# Mutations at the interface of a nanobody and a UspA domain protein

A leucine on a strand of the target, a UspA domain protein, stood out in the binding site: the starting nanobody both packed against its side chain and hydrogen-bonded to its backbone. All structures and binding outcomes described here were computed, and none was measured.

Target sequence: MQNILVGYDGSPSARHAVTFAVDLARRFDARLHVLVVARAPDWGAIELERREMVDYELRHANEVLDEVKARLASSNEYPAFDLVIGQPAKEIVLYAEQHDIDHLVVGHRGHTPFDRWLIGSVARQVLAYAPCAVTIVRDPSTMKKRQAKSGQHAADERPLV

Starting nanobody: QVQLQESGGGLVQAGGSLRLSCAASGGFPGLLTLAWFRQAPGKAREFAAGINLLDDSTDYEDSVKGRFTISRDNAKNTMYLQMNSLKPEDTAVYYCAATNSYSDSSPREPNFYKYWGKGTQVTVSS

Computed backbone of the complex, before any changes:
């Protein structure tokens, strides 16, 4: 295992995916790649509206990238940090092909809640098309919240991150 | 699909100036990194200057620092390379390059770029 990719969108499951990928890279002495995808609209909009929409998504994606760069700044092996415009799963798979990625790590879902039996669309598409082994990382607080709900109704407040 | 077209090349005496233009059509504004590469006769295509479209940060190969300036005009979908104090060793075909990606580690590699112009000849006579 020489090249590990983690897709990152700032979601809770993606934050855990990064933690997992960092530990995996350290244990295998592998290069870590962190990829943030700025979602581009498909098309139909006029050029000016397209530019404004892409600029908005790029600013958000750059903030996400800056956050993860700061969190990993003191790593012994500095990751490759990349940002790309496009459709998340497609760009993740393309990046994996282009950089000889032999292990891919993604969160089990993005920012939307869902049942423990379902995985998000990005994770599903990555599993279908990835050129390498894939690890899907769950947010452990989702598991704890589900266990609490099955036993008793929980308050609206999340306990911690 | 993005298409790139260079213009502004030509013959100039040493010490002179030229301004290259690169117009981008199609797919724009899906571009994030723009660059100029150059290829002298018998040599590999090499990075000269680049610009990141997020924050306009620039990168220059050491031999052109202080003489070349990369810039862009988003309204015209055009990138520029202002070349001052030209030397005979600047003689090359200059290529405009673009991609939908940003990288911390590899922005000078030709393989990083998805789209390429056909090139424009710059000749600097002594």
């Amino acid at each position: 295992m020489q090249n590990i990719l983690v897709g990152y969108d700032g979601s809770p499951s993606a934050r855990h995916a990064v933690t997992f990928a960092v530990d995996l890279a350290r244990r295998f002495d592998a290069r870590l790649h962190v990829l943030v995808v700025a979602r581009a609209p498909d098309w139909g909009a006029i050029e000016l509206e397209r530019r404004e929409m892409v600029d908005y998504e790029l600013r958000h994606a750059n903030e996400v990238l800056d956050e993860v760069k700061a969190r990993l700044a003191s790593s012994n092996e500095y990751p490759a940090f990349d940002l790309v415009i496009g459709q998340p799963a497609k760009e993740i798979v393309l990046y994996a092909e282009q950089h000889d990625i032999d292990h891919l790590v993604v969160g089990h879902r993005g920012h939307t809640p869902f049942d423990r039996w379902l995985i998000g669309s990005v994770a599903r598409q990555v599993l279908a098309y990835a050129p390498c082994a894939v690890t899907i990382v769950r947010d452990p607080s989702t598991m704890k919240k589900r266990q609490a709900k099955s036993g008793q109704h929980a308050a609206d407040e999340r306990p911690l991150v | 699909q993005v298409q790139l077209q260079e213009s502004g090349g030509g013959l100039v005496q040493a010490g002179g100036s030229l301004r290259l233009s690169c117009a981008a059509s199609g797919g724009f504004p899906g571009l994030l990194t723009l660059a100029w590469f150059r290829q002298a006769p018998g040599k590999a295509r090499e990075f000269a200057a680049g610009i990141n479209l997020l924050d306009d940060s620039t990168d220059y190969e050491d031999s052109v620092k202080g003489r070349f300036t990369i810039s862009r005009d988003n309204a015209k979908n055009t990138m520029y390379l202002q070349m001052n104090s030209l030397k005979p060793e600047d003689t090359a075909v200059y290529y405009c390059a673009a991609t939908n990606s940003y990288s911390d580690s590899s922005p000078r590699e030709p393989n990083f770029y998805k789209y390429w112009g056909k090139g424009t000849q710059v000749t600097v006579s002594s």

Residues are numbered sequentially along each chain, not by an antibody scheme. In the binder's CDR3, Asn100, Tyr102 and Asp104 paired backbone to backbone with target Ile85, Leu83 and Phe81, respectively. Binder Pro29 and Leu32 (CDR1) and Leu54 (CDR2) rested against a neighbouring helical surface. Each trial modified the best design so far, called the parent.

## G30L + L54F

G30L + L54F left the predicted hold on the target about as it was. In CDR1, Leu30 packed against target Ala40 and Ile85, where glycine had only grazed Ile85. Binder Phe54 retained the leucine's contacts with target Leu58 and Asn62. The added nonpolar bulk brought no net benefit, and the parent was kept.

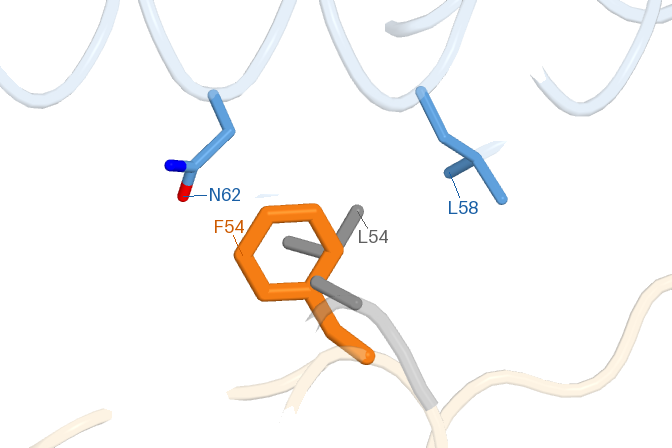
L54F beside target Leu58 and Asn62, with the old side chain in gray, the new one in orange and target residues in blue. Only one of the repeated predictions is pictured each time, with dashes for its possible hydrogen bonds; some don't hold up in repeat predictions, and the text doesn't count them.

## L54T

Predicted binding deteriorated after L54T, which was discarded. Binder Leu54 had lain against target Leu58 and Asn62, whereas threonine made no lasting contact. The shorter, more polar side chain probably could not cover this helical patch.

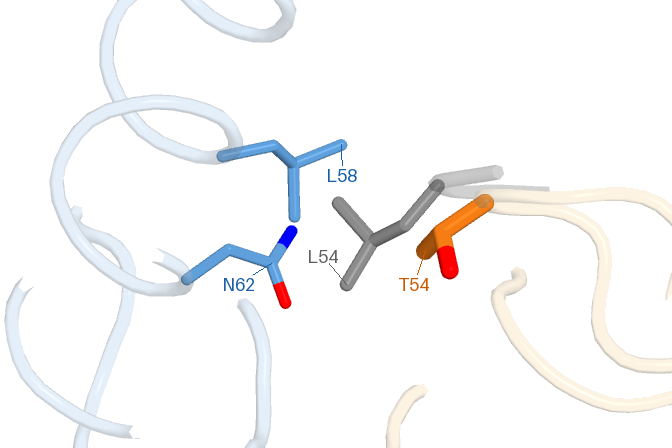
L54T with target Leu58 and Asn62.

## G30M + L54D

With G30M + L54D included, the binder was predicted to fall far short of the parent, and both were dropped. The variant could not be placed reliably, so its contacts were unknown. A carboxylate beside target Leu58 was a plausible cost, although the effect of binder Met30 could not be separated.

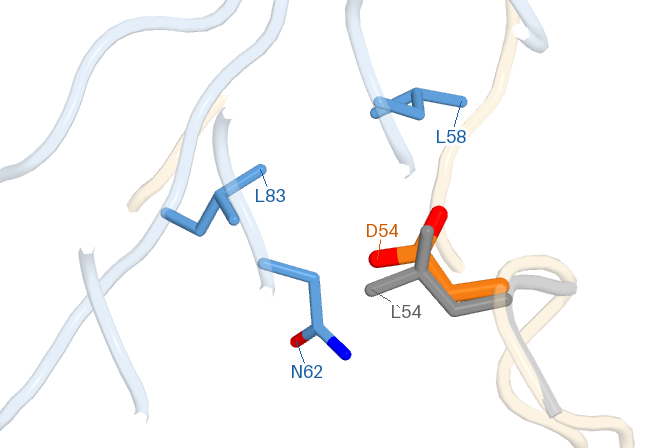
L54D laid onto the parent's pose, near target Leu58, Asn62 and Leu83.

## F28Y + D104T + S105T

Versus the parent, F28Y + D104T + S105T bound worse in the model and was not retained. Binder Asp104 had formed a salt bridge with target Lys69 and a backbone hydrogen bond with Phe81; threonine only brushed both. Binder Tyr28 gained packing and a backbone hydrogen bond at target Arg50, while Thr105 scarcely reached target Ala80. The pose shifted, and binder Leu32 lost target Leu83. Weaker CDR3 anchoring may have outweighed the CDR1 gain.

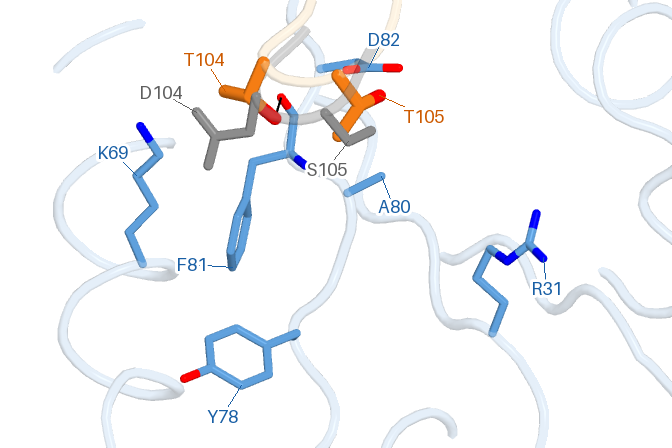
D104T + S105T with target Lys69, Ala80, Phe81 and nearby residues.

## P29S + N100R

When P29S + N100R was applied, predicted binding went down, so the parent stood. Binder Ser29 lost most of the proline's packing against target Arg51 and Val54. In CDR3, Arg100 lacked the asparagine's hydrogen bonds to the backbone of target Ile85. Either loss could have accounted for the decline.

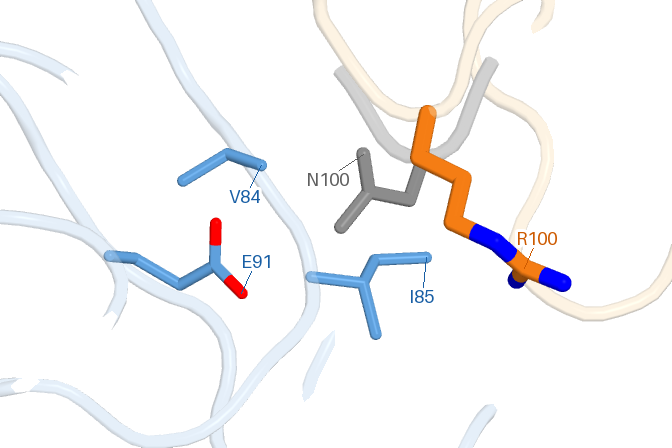
N100R with target Val84, Ile85 and Glu91.

## L54P + S105G

L54P + S105G left the modelled hold far looser and was rejected. No dependable structure of the complex emerged. Proline removed the leucine that met target Leu58 and Asn62 and may have distorted CDR2. Binder Ser105 had no stable contact to lose, but glycine could have made CDR3 more flexible.

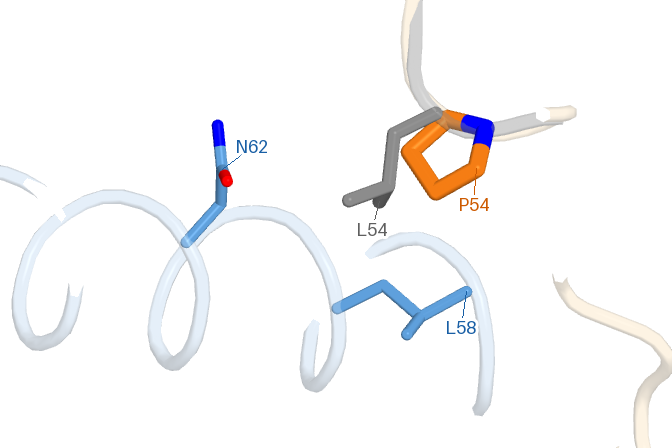
L54P laid onto the parent's pose, beside target Leu58 and Asn62.

## F28Y + G30Y

Predicted binding improved after F28Y + G30Y, and this variant became the parent. Where binder Gly30 had offered almost nothing, Tyr30 packed against target Ala40, Arg50, Val54 and Ile85 and hydrogen-bonded to Arg50. A ring with a polar tip appeared well suited to this mixed surface. Binder Tyr28 made no persistent contact, and Leu32 lost target Leu83. The contacts pointed to Tyr30, although the pair was not separated.

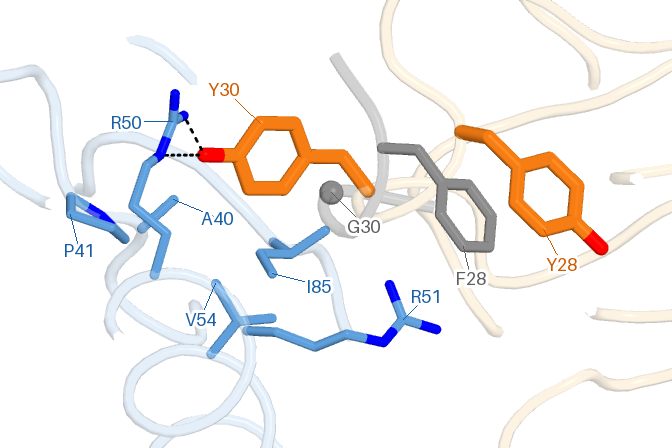
F28Y + G30Y with target Ala40, Pro41, Arg50, Arg51, Val54 and Ile85.

## S106E

With S106E included, the binder was expected to track the parent closely, and the mutation was not kept. Unlike serine, Glu106 in CDR3 hydrogen-bonded to target His99, but it also approached the like-charged Asp82. Binder Tyr30 lost its packing against target Arg50. These effects may have cancelled.

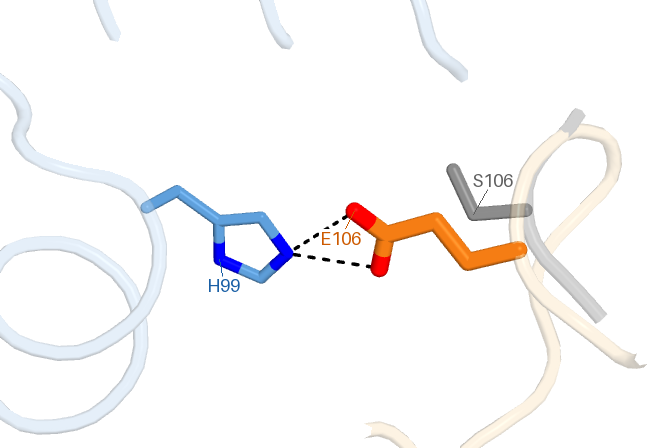
S106E beside target His99.

## S101R

S101R was predicted to bind better than the parent and was carried forward. In CDR3, Ser101 had contacted only target Val84. Arginine kept that contact and reached further across the target, forming a salt bridge with Asp82, packing against Tyr95 and hydrogen-bonding to Gln98 and His99. Its length and positive charge probably suited this polar patch. Elsewhere, binder Tyr28 and Leu32 gained packing against target Arg50 and Leu83, respectively, while Tyr30 lost its hydrogen bond to Arg50.

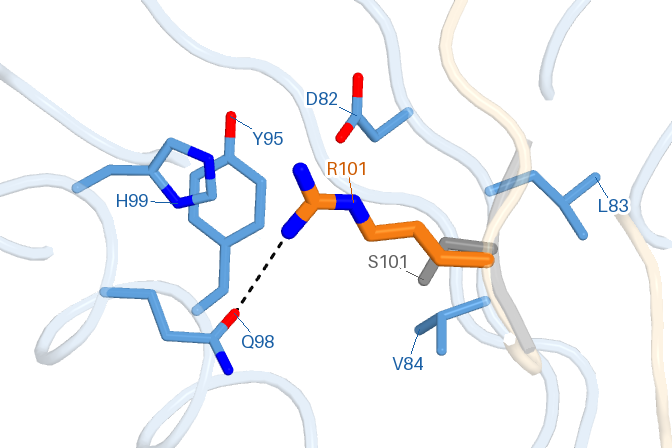
S101R with target Asp82, Val84, Tyr95, Gln98 and His99.

## D56G

When D56G was applied, computed binding stayed flat, and the parent was retained. Neither residue at this CDR2 position engaged the target consistently, which fitted the neutral result.

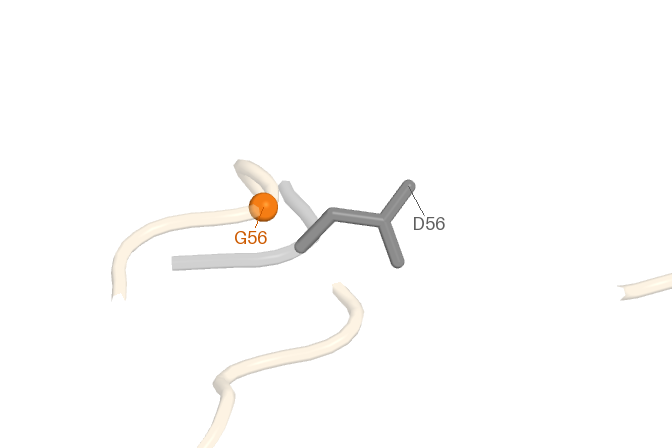
D56G, with no target residue close enough to be drawn.

## Y30D

Y30D left the predicted hold essentially unchanged and was not adopted. Binder Tyr30 had covered target Ala40, Pro41, Val54 and Ile85; aspartate kept only Ile85 but formed a salt bridge with Arg50. Binder Pro29 regained target Arg51, and framework Asn77 hydrogen-bonded to target Glu47 and Arg51, while binder Tyr28 lost Arg50. The new, largely polar contacts apparently compensated for the missing ring.

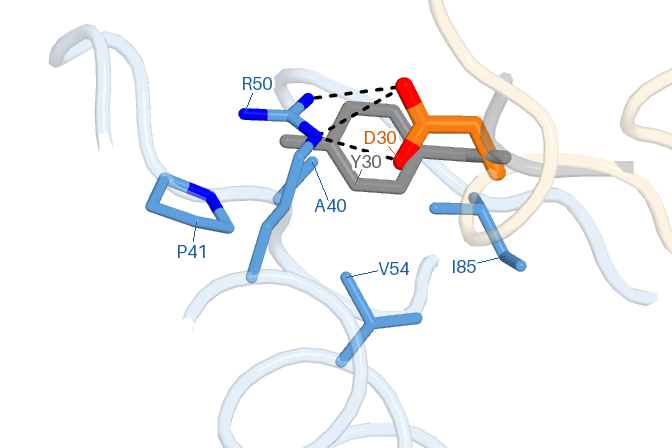
Y30D with target Ala40, Pro41, Arg50, Val54 and Ile85.

## L32M

Modelled binding deteriorated after L32M, so leucine stayed. Both side chains at this CDR1 position met target Leu58, Leu83, Val84 and Ile85, and the contacts therefore did not explain the result. Flexible methionine may have fitted less snugly than branched leucine.

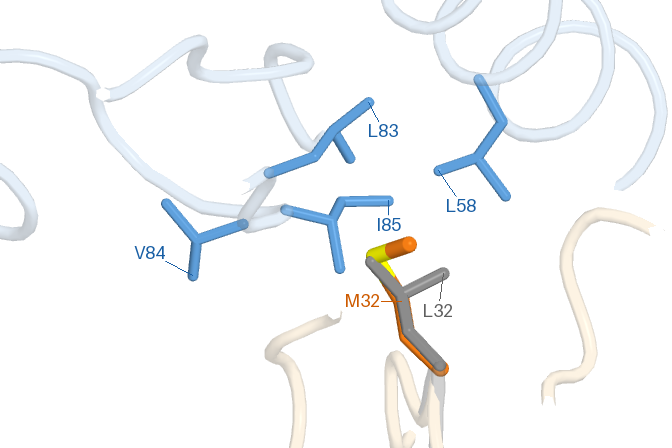
L32M with target Leu58, Leu83, Val84 and Ile85.

## N52S + N100D + D104T

With N52S + N100D + D104T included, the binder was predicted to outbind the parent, and replaced it. Binder Thr104 gave up the aspartate's salt bridge to target Lys69 and hydrogen bond to Tyr78. It preserved packing and backbone pairing with target Phe81 and added a hydrogen bond to that residue's backbone, as a short hydroxyl side chain can. Binder Asp100 lost the asparagine's bonds to target Ile85 and Glu91 and its packing against Val84, while position 52 in CDR2 remained out of contact.

Elsewhere, binder Tyr30 gained target Arg51 and Leu58, and binder Leu54 gained Asn62. Binder Leu32 lost target Leu83 and Val84, and Arg101 lost its salt bridge. No single mutation could be credited, particularly as D104T had earlier belonged to an unfavorable combination.

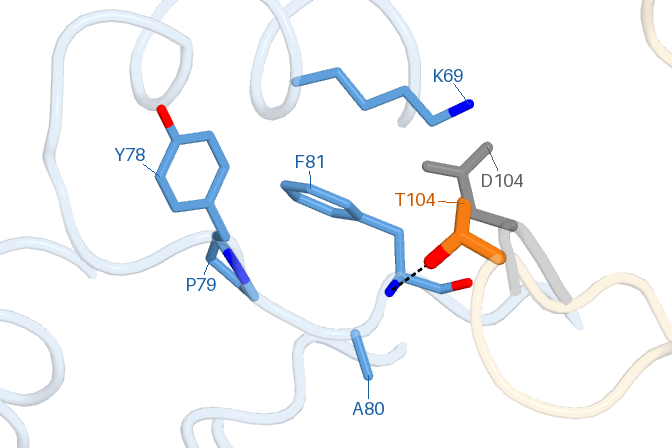
D104T with target Lys69, Tyr78, Pro79, Ala80 and Phe81.

## L54D + Y102W

Versus the parent, L54D + Y102W bound far worse in the prediction and was discarded. No trustworthy pose was obtained. Binder Leu54 had contacted target Asn62 and Leu83, while Tyr102 had packed against target Leu65 and Leu83 and hydrogen-bonded to Lys69. Tryptophan may have been too bulky, but Asp54 had now appeared in both this and an earlier severe decline and might have sufficed.

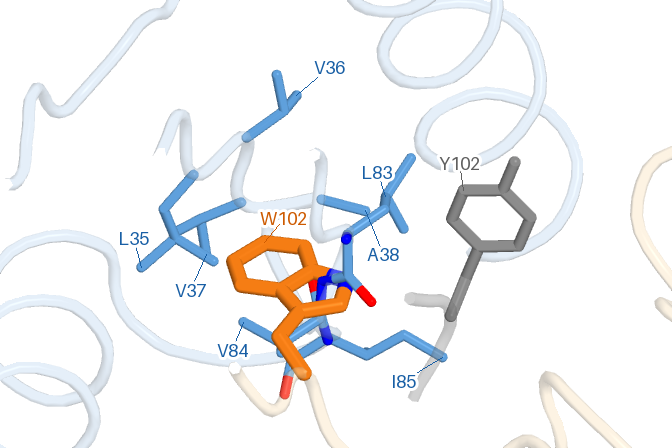
Y102W laid onto the parent's pose, near target Leu35 to Ala38 and Leu83 to Ile85.

## Y28Q + S105Y

When Y28Q + S105Y was applied, expected binding went down, and neither was kept. Binder Gln28 skimmed target Glu47 and Arg51, where tyrosine had made no stable contact. Binder Tyr105 retained the serine's packing against target Ala80 and added Arg31. These apparent gains left the decline unexplained.

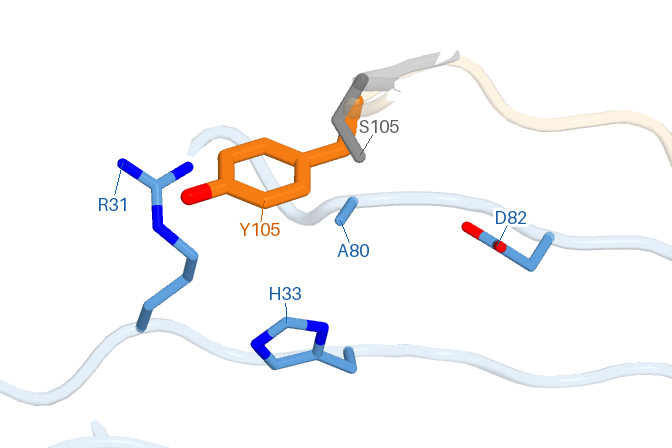
S105Y with target Arg31, His33, Ala80 and Asp82.

## G27R + L54N + Y102F

G27R + L54N + Y102F left the computed hold far looser, and the parent stood. Binder Asn54 lost target Asn62 and Leu83 and only grazed Leu58. Binder Phe102 still packed against target Leu83 but lost the backbone pairing there, the Leu65 contact and, lacking a hydroxyl, the bond to Lys69. Position 27 in CDR1 remained disengaged, so the CDR2 and CDR3 losses were the likelier causes.

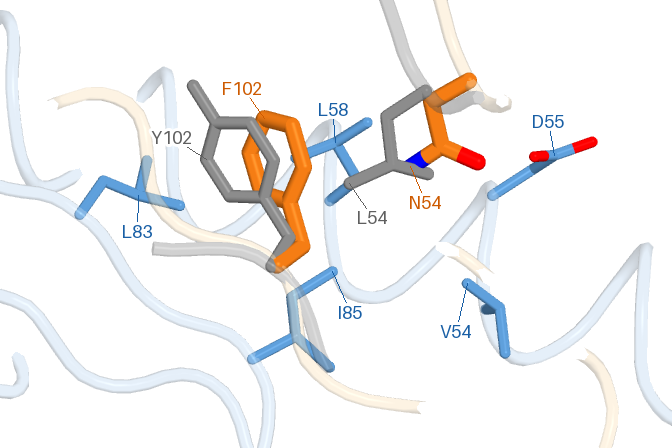
L54N + Y102F with the parent laid onto the new pose, near target Val54, Asp55, Leu58, Leu83 and Ile85.

## Y30V + T104L + S106Y

Predicted binding deteriorated sharply after Y30V + T104L + S106Y, and the set was rejected. The variant could not be positioned with confidence. Valine removed the CDR1 ring that had spanned target Arg51, Val54, Leu58 and Ile85, and leucine removed the CDR3 hydroxyl beside target Phe81. Binder Tyr106 added bulk where serine had just reached target His99. Any of these could have contributed.

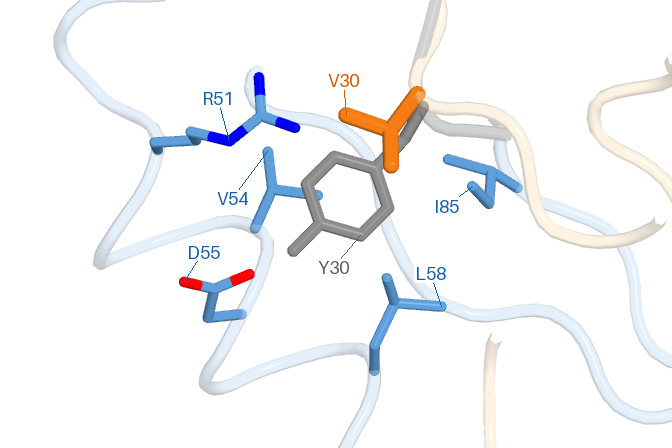
Y30V laid onto the parent's pose, near target Arg51, Val54, Asp55, Leu58 and Ile85.

## F28Y + G30Y + N52S + N100D + S101R + D104T

The best design combined these mutations. It was predicted to bind far better than the starting nanobody, and its interface was modelled with confidence.

Final sequence: QVQLQESGGGLVQAGGSLRLSCAASGGYPYLLTLAWFRQAPGKAREFAAGISLLDDSTDYEDSVKGRFTISRDNAKNTMYLQMNSLKPEDTAVYYCAATDRYSTSSPREPNFYKYWGKGTQVTVSS

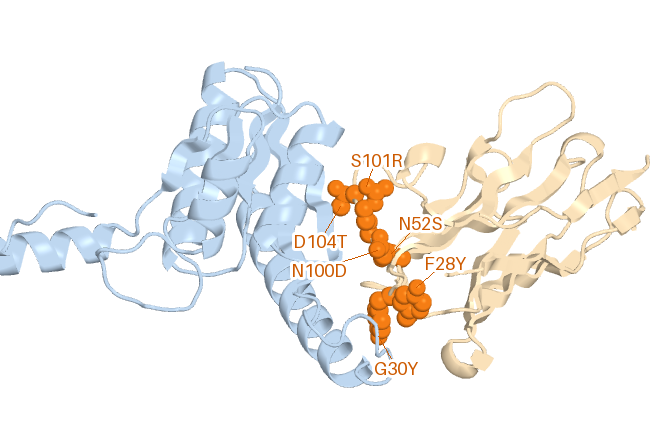
The final complex, with the target in pale blue, the binder in pale orange and side chains that differ from the start as orange spheres.

The predictions favored a CDR3 paired with the target strand at Phe81 and Leu83. Binder Tyr102 supplied backbone pairing, a ring against target Leu65 and Leu83, and a hydrogen bond to Lys69. Small hydroxyl residues followed, with binder Ser103, Thr104 and Ser105 meeting target Asp82, Phe81 and Ala80, respectively, although the value of Thr104 seemed to depend on context. Arginine was preferred to serine at binder position 101, even though only its contact with target Val84 persisted.

Toward the helical surface, the predictions favored leucine at binder position 32 and a sizeable nonpolar residue at 54, either leucine or possibly phenylalanine. Binder position 30 accepted a broadly packing tyrosine or an aspartate paired with target Arg50. The clearest things to avoid were methionine at 32 and threonine at 54, each tested alone. Aspartate, asparagine or proline at 54 and replacements of Tyr102 accompanied large predicted losses, though only combinations were tried.